Designing a minibinder for a Streptomyces WXG100 protein

How can a small protein cover exposed aromatic rings while also satisfying the acidic and basic side chains around them? That is the problem posed by a mostly helical site on a WXG100 family type VII secretion target from Streptomyces. All structures and binding effects described here are predicted by computation, and none is measured in a laboratory.

The target sequence is: MCRTRTTAGLSSRAALPCLGSWAVSHTFEELVAKQRAADEAHTRVEQLRQNYGPPAQERWTGLQSETYETAWRAWRDLARDLQAALNEYASDEGRPRTEVEADVERAARPAGEDDGTGPREP

The starting binder, a helical protein of 87 residues, is: MSEKEILEIFKEVAYGIWIEADKKVDEKLEKYGDRISKKARLNLYESLLNYYNIQRAANADEDAKKALKHLEEAKKLLKEAEKLLSQ

In silico complex, binder last:
Amino acid sequence: MCRTRTTAGLSSRAALPCLGSWAVSHTFEELVAKQRAADEAHTRVEQLRQNYGPPAQERWTGLQSETYETAWRAWRDLARDLQAALNEYASDEGRPRTEVEADVERAARPAGEDDGTGPREP
Amino acid sequence: MSEKEILEIFKEVAYGIWIEADKKVDEKLEKYGDRISKKARLNLYESLLNYYNIQRAANADEDAKKALKHLEEAKKLLKEAEKLLSQ
């Protein structure tokens, strides 16, 4: 009674061959995660700029300037990290950087549509 | 030349401009260190942000007019920062 054997009817799946070396520097999922992190940091910088107004030389307080600089540095570090990873991945795959970058940006877009679309109500 | 080929050239050019701008901003921040004024620093930050936005717009096949607007803003901010650095 304590065991129930459930056979999941998974269709046969083609094994995706692992081409290339055992040690891949980056995965596509890793690039997508880096892209999202850079986008979040970029959004934060843009929000600070929106909130403080154009960087008028006499309008920003020292605290506002510090807050902006901290956010800017975080974004720049993430953007540089993403760029390096994209270049390495594209080189390893033998693909143009522009194609890889476009694919990663597309995958990183908020596609958080609820995919629990099973019937629920009536 | 097709529109697709023109856009691909623009993507490569926008990427190169952003990479060069990143190098130049880094060089100026390192060179001047704590001698850089707050105004010059903010203008360098804004300039790099605008060059990045150009690259993002070009890469996503979005409005090229927005990308050109960012380019003009980035050039203006860089010029202002260089002027302040020479004071």
């Amino acid at each position: 009674m304590c065991r129930t054997r459930t056979t999941a009817g998974l269709s046969s799946r083609a094994a995706l061959p692992c081409l290339g070396s055992w040690a891949v520097s980056h995965t596509f999922e890793e690039l997508v995660a880096k892209q999202r992190a850079a986008d979040e940091a970029h959004t934060r910088v843009e929000q600070l700029r929106q909130n403080y107004g154009p960087p008028a030389q006499e309008r920003w307080t020292g605290l506002q300037s510090e807050t902006y600089e901290t956010a800017w540095r975080a974004w720049r570090d993430l953007a540089r990290d993403l760029q390096a990873a994209l270049n390495e991945y594209a080189s390893d795959e033998g693909r143009p950087r522009t194609e890889v970058e476009a694919d990663v940006e597309r995958a990183a877009r908020p596609a958080g549509e609820d995919d629990g679309t099973g019937p629920r109500e009536p | 030349m097709s529109e697709k080929e023109i856009l691909e050239i623009f993507k490569e050019v926008a990427y190169g401009i952003w990479i060069e701008a990143d190098k130049k901003v880094d060089e100026k921040l390192e060179k001047y260190g704590d001698r850089i004024s707050k105004k010059a620093r903010l203008n360098l930050y804004e300039s790099l942000l605008n060059y990045y936005n150009i690259q993002r717009a070009a890469n996503a096949d979005e409005d090229a007019k927005k990308a050109l607007k960012h380019l003009e803003e980035a050039k203006k901010l860089l010029k202002e920062a260089e002027k302040l650095l020479s004071q």

Each candidate is made from and compared with the parent sequence, meaning the best design so far. Residues belong to the binder unless assigned to the target.

What does threonine in place of Asn59 do? The modelled interaction gets stronger, and the substitution is carried forward. Both side chains, on helix 2, rest against target Glu101 and hydrogen-bond to target Glu105, so local contacts do not explain the gain. It may come from adjustments elsewhere, such as Gln55 bonding to target Gln83.

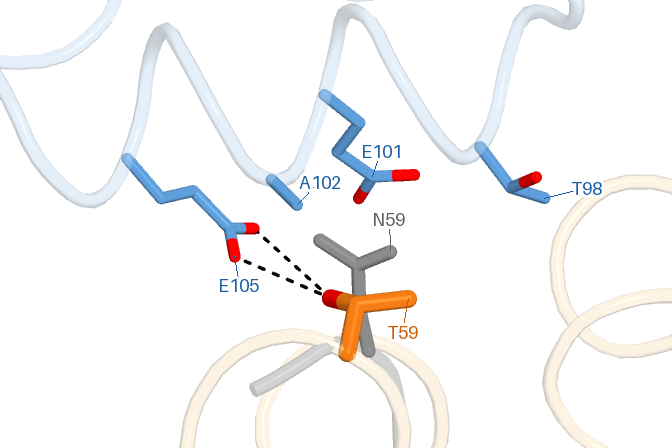
Threonine (orange) in place of Asn59 (gray), with target Glu101 and Glu105 in blue. In every panel, a dashed line is a polar contact in that particular model; only those that persist from model to model count as bonds in the text.

How does isoleucine in place of Lys38 fare? It scores far below the parent sequence and is dropped. This helix 2 lysine hydrogen-bonds to the backbone of target Trp60 and lies against target Ser65. Isoleucine cannot donate that bond and only grazes the serine, suggesting that reach and a polar tip matter here.

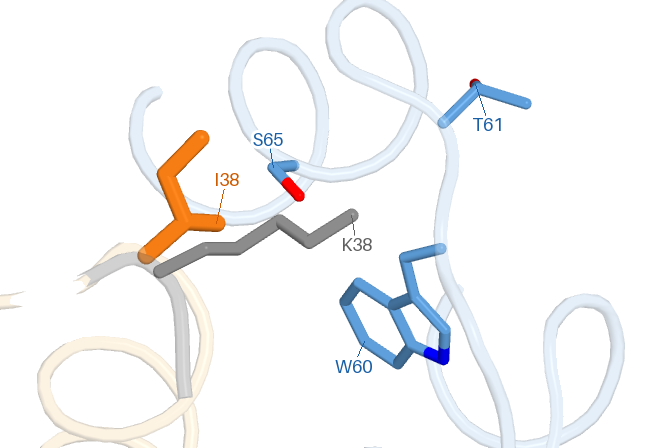
Isoleucine in place of Lys38, with target Trp60, Thr61 and Ser65.

What about threonine in place of Trp18? This is predicted to be damaging and is not kept. From helix 1, the tryptophan covers the target's Ala79, Arg80 and Gln83. Threonine makes no lasting contact, probably because it is too small to span the gap.

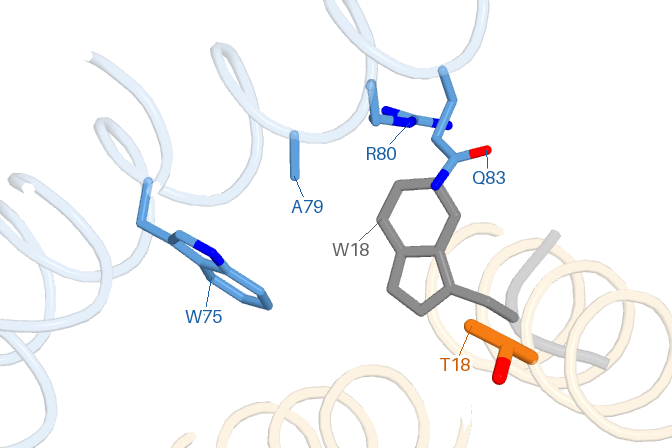
Threonine in place of Trp18, with target Ala79, Arg80 and Gln83.

What happens with tyrosine in place of Trp18 and methionine in place of Tyr45? The pair scores above the parent sequence, and both are kept. Tyr18 touches the target more lightly than tryptophan does. On helix 2, Met45 preserves the old contacts with target Tyr68, Glu69 and Trp72, while Val25 and Leu48 gain packing against the target's tryptophans. Flexible methionine may let these surfaces settle together, but neither substitution can be credited alone.

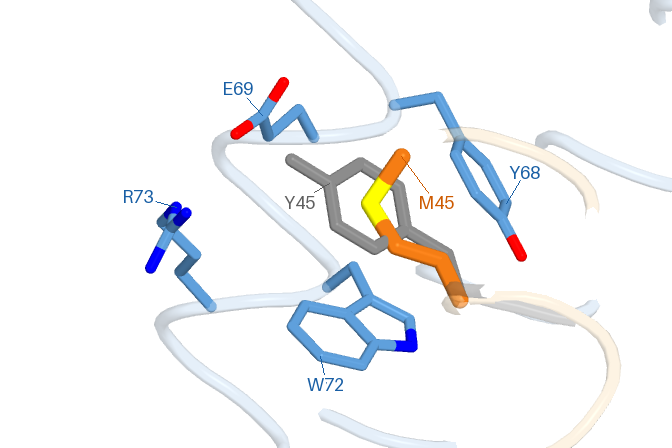
Methionine in place of Tyr45, with target Tyr68, Glu69 and Trp72.

And glycine in place of Glu46 with arginine in place of Leu48? The modelled interaction gets much weaker, so neither is kept. Glycine gives up a salt bridge to target Arg49 and a hydrogen bond to target Tyr68, and may loosen helix 2. Arginine retains leucine's packing against target Trp72 and Trp75 but brings positive charge near target Arg80. Either change could be responsible.

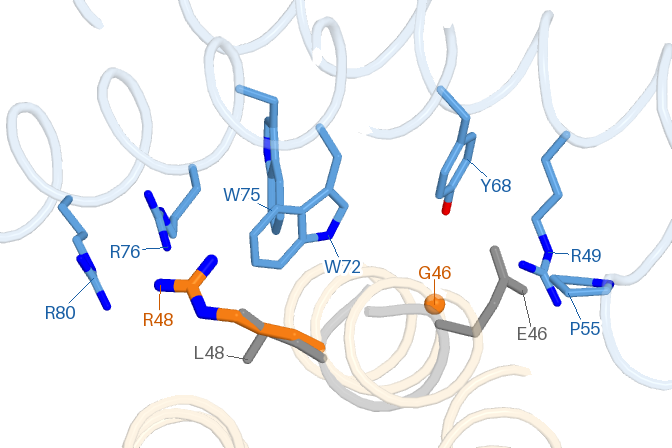
Glycine in place of Glu46 and arginine in place of Leu48, with target Arg49, Trp72, Trp75 and Arg80.

What follows from lysine in place of Arg56? It is predicted to be tolerated, without benefit, so arginine stays. From helix 2, arginine pairs with target Asp39 and Glu105, whereas lysine pairs only with the aspartate. That remaining attraction appears to suffice.

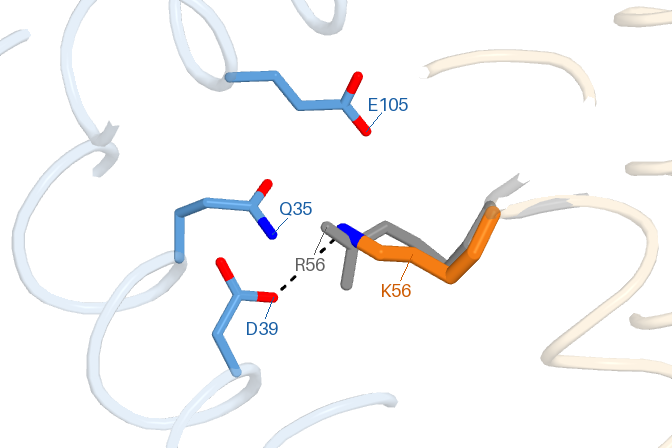
Lysine in place of Arg56, with target Asp39 and Glu105.

How does lysine in place of Thr59 compare? It scores about level with the parent sequence and is not adopted. Simple packing against target Glu101 gives way to salt bridges with target Glu101 and Glu105. Losses elsewhere, including the bond from Tyr15 to target Asn87, may offset them.

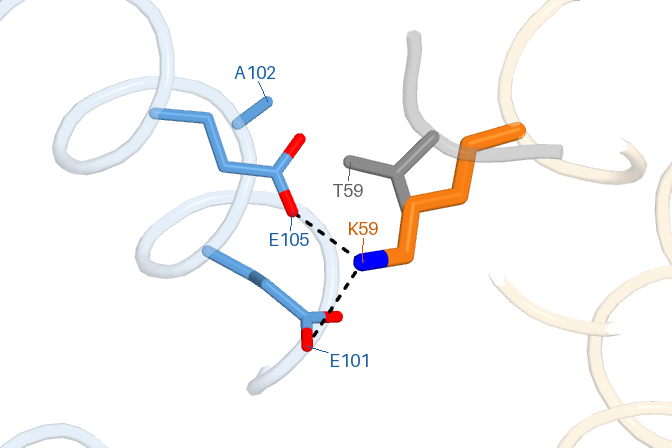
Lysine in place of Thr59, with target Glu101 and Glu105.

What does leucine in place of Glu8 do? The modelled interaction hardly changes, and glutamate stays. A hydrogen bond from helix 1 to target Thr98 becomes a faint touch, so that bond probably contributes little.

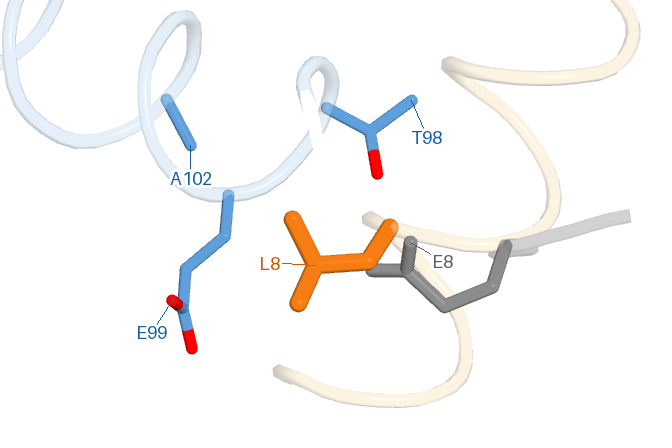
Leucine in place of Glu8, with target Thr98.

What about glycine in place of Asn43 with serine in place of Glu46? The pair is predicted to be tolerated but is not carried forward. Position 43, on helix 2, loses only a glancing contact with target Ala56. Ser46 trades the salt bridge with target Arg49 for a backbone hydrogen bond, and Asn50 also bonds to that arginine, perhaps compensating.

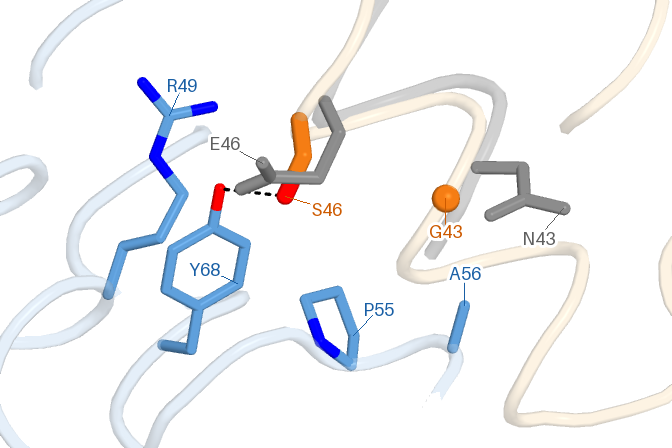
Glycine in place of Asn43 and serine in place of Glu46, with target Arg49, Ala56 and Tyr68.

How do tyrosine in place of Gln55 and asparagine in place of Thr59 fare? Together they are predicted to be advantageous, and both enter the parent sequence. Where glutamine only brushes target Gln83 and Glu101, Tyr55 reaches from helix 2 to hydrogen-bond with both and lie against the glutamate. Asn59 swaps threonine's packing against that glutamate for a hydrogen bond. Tyrosine is the likelier contributor, given the earlier preference for threonine at 59, but it is not tested alone.

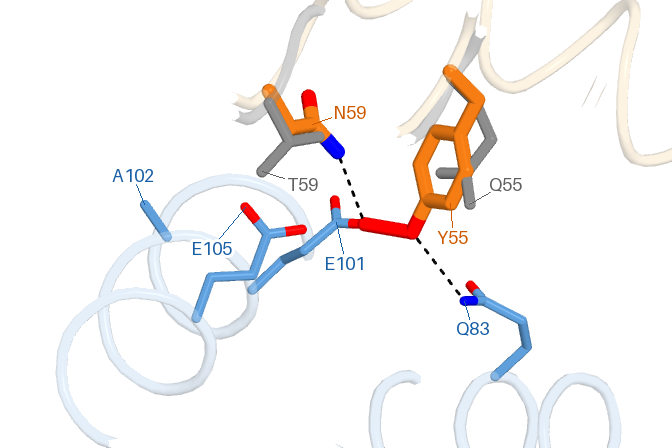
Tyrosine in place of Gln55 and asparagine in place of Thr59, with target Gln83 and Glu101.

What happens with isoleucine in place of Lys39? The candidate scores about the same and is set aside. This helix 2 lysine skims the target's loop at Pro55 and Ala56, and isoleucine skims only the proline, so little seems to be at stake.

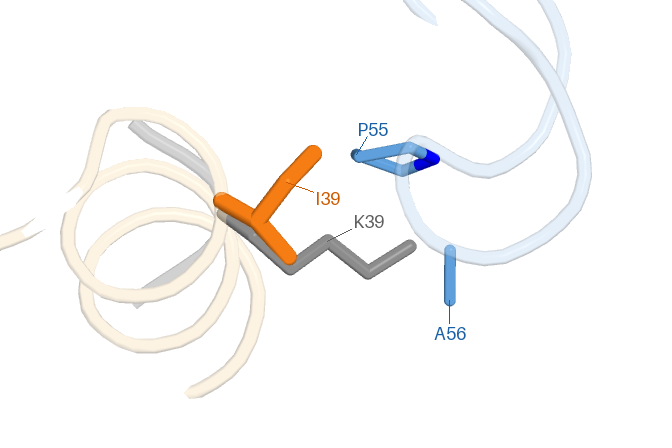
Isoleucine in place of Lys39, with target Pro55 and Ala56.

And phenylalanine in place of Ile54? The modelled interaction gets stronger, and phenylalanine is kept. Neither residue at this helix 2 position holds a contact with the target, so direct contacts offer no explanation. The ring might shift the binder's own helices, since Tyr15, Lys38 and Leu48 gain packing, although other contacts are lost.

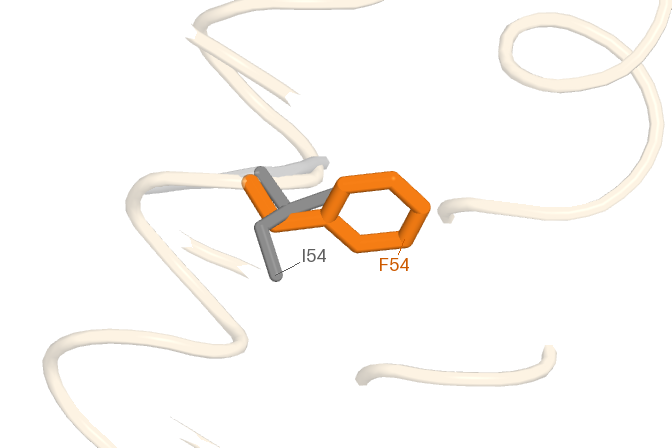
Phenylalanine in place of Ile54, with no target residue near enough to draw.

What follows from phenylalanine in place of Lys39 with asparagine in place of Ala60? The predicted effect is neutral, and the parent sequence stands. Phe39 keeps lysine's contact with target Ala56 and adds target Gln57, while Asn60 loses alanine's backbone hydrogen bond to target Arg109. These effects may cancel, or both may be small.

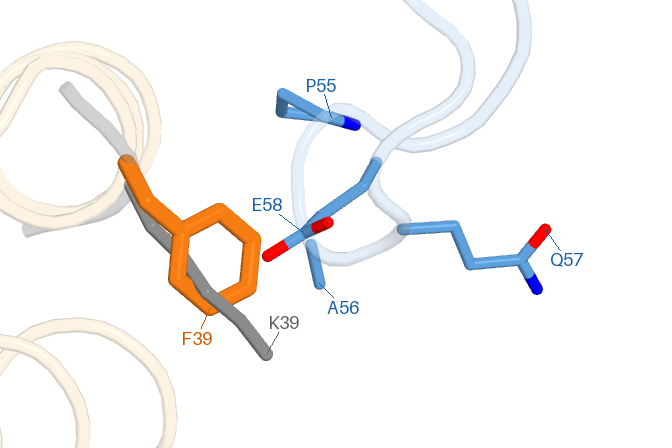
Phenylalanine in place of Lys39, with target Ala56 and Gln57.

How does tyrosine in place of Asn53 compare? It scores below the parent sequence and is dropped. The helix 2 asparagine hydrogen-bonds to the target's His42 and Glu46, while tyrosine merely leans on the histidine. A compact amide seems to suit this polar pair better than a bulky ring.

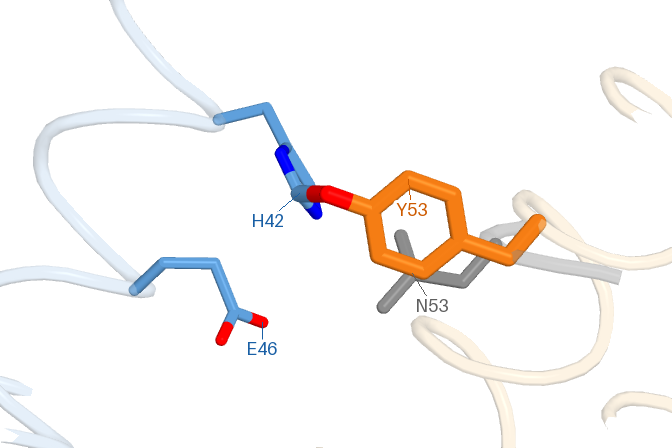
Tyrosine in place of Asn53, with target His42 and Glu46.

What does lysine in place of Leu77 do? It is predicted to be tolerated, with no gain, and leucine stays. On helix 3, leucine has no persistent target contact and lysine just reaches target Pro55 and Gln57, probably too lightly to matter.

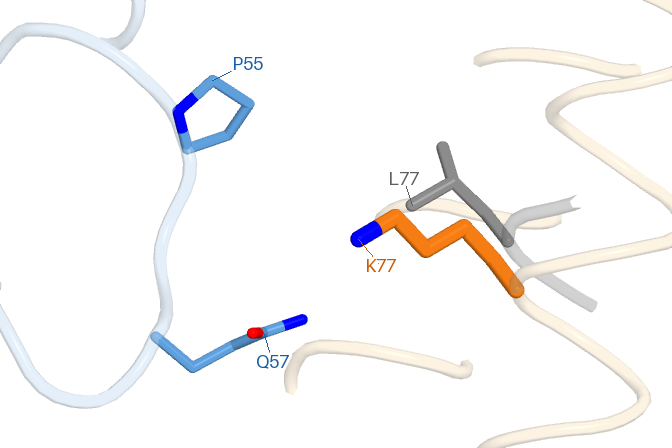
Lysine in place of Leu77, with target Pro55 and Gln57.

What about leucine in place of Glu46? The modelled interaction holds steady, and glutamate is retained. Leucine loses the salt bridge and hydrogen bond but fits against the same partners, target Arg49, Pro55 and Tyr68. As with serine, the charge appears dispensable. That casts suspicion on Arg48 in the earlier pair, though glycine may carry its own cost.

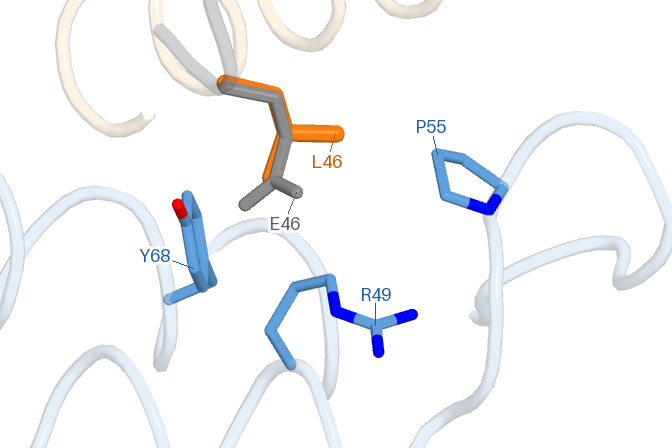
Leucine in place of Glu46, with target Arg49, Pro55 and Tyr68.

How does glutamate in place of Asn43 fare? It scores on a par with the parent sequence and is not adopted. Asparagine's faint contact with target Ala56 disappears, consistent with a position at the margin of the interface.

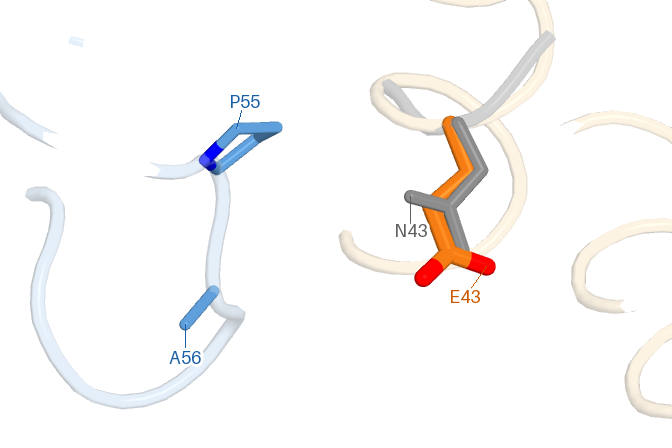
Glutamate in place of Asn43, with target Pro55 and Ala56.

Which design ranks highest overall? It carries tyrosine in place of Trp18, methionine in place of Tyr45, phenylalanine in place of Ile54 and tyrosine in place of Gln55, with position 59 back at asparagine. It scores far above the start, and its interface is predicted with confidence.

Its sequence is: MSEKEILEIFKEVAYGIYIEADKKVDEKLEKYGDRISKKARLNLMESLLNYYNFYRAANADEDAKKALKHLEEAKKLLKEAEKLLSQ

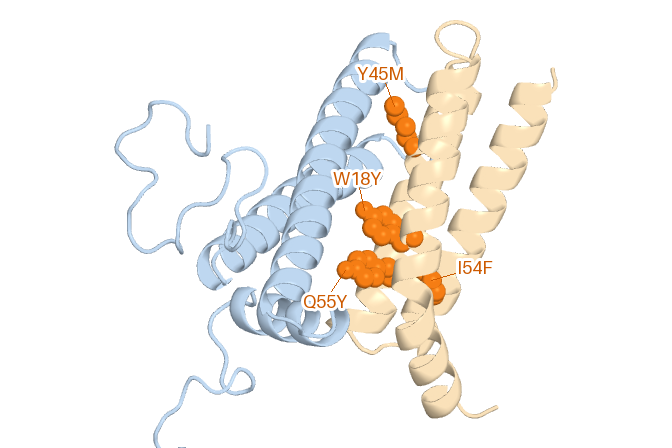
The final complex, with the target pale blue, the binder pale orange and side chains that differ from the start as orange spheres.

So what does this target want from a binder? The predictions favor a nonpolar stripe on helix 2, with Leu42, Met45, Leu48 and Leu49 covering the target's Trp60, Tyr68, Trp72 and Trp75, and Tyr52 alongside. Complementary charges surround it: Asp22 and Asp26 face target Arg76 and Arg80, Arg41 meets target Glu69, and arginine or lysine at 56 meets target Asp39. Tyr15 bonds to target Asn87. Several of these roles rest on modelled contacts alone, since the positions are never varied.

The comparisons favor a long hydrogen-bond donor at 38, a small amide at 53 and phenylalanine at 54, along with Tyr18, Met45 and Tyr55, each introduced as part of a pair. Positions 8, 39, 43, 46 and 77 appear permissive, and 59 accepts several polar side chains. The predictions argue against isoleucine at 38, threonine at 18, tyrosine at 53, and glycine at 46 combined with arginine at 48.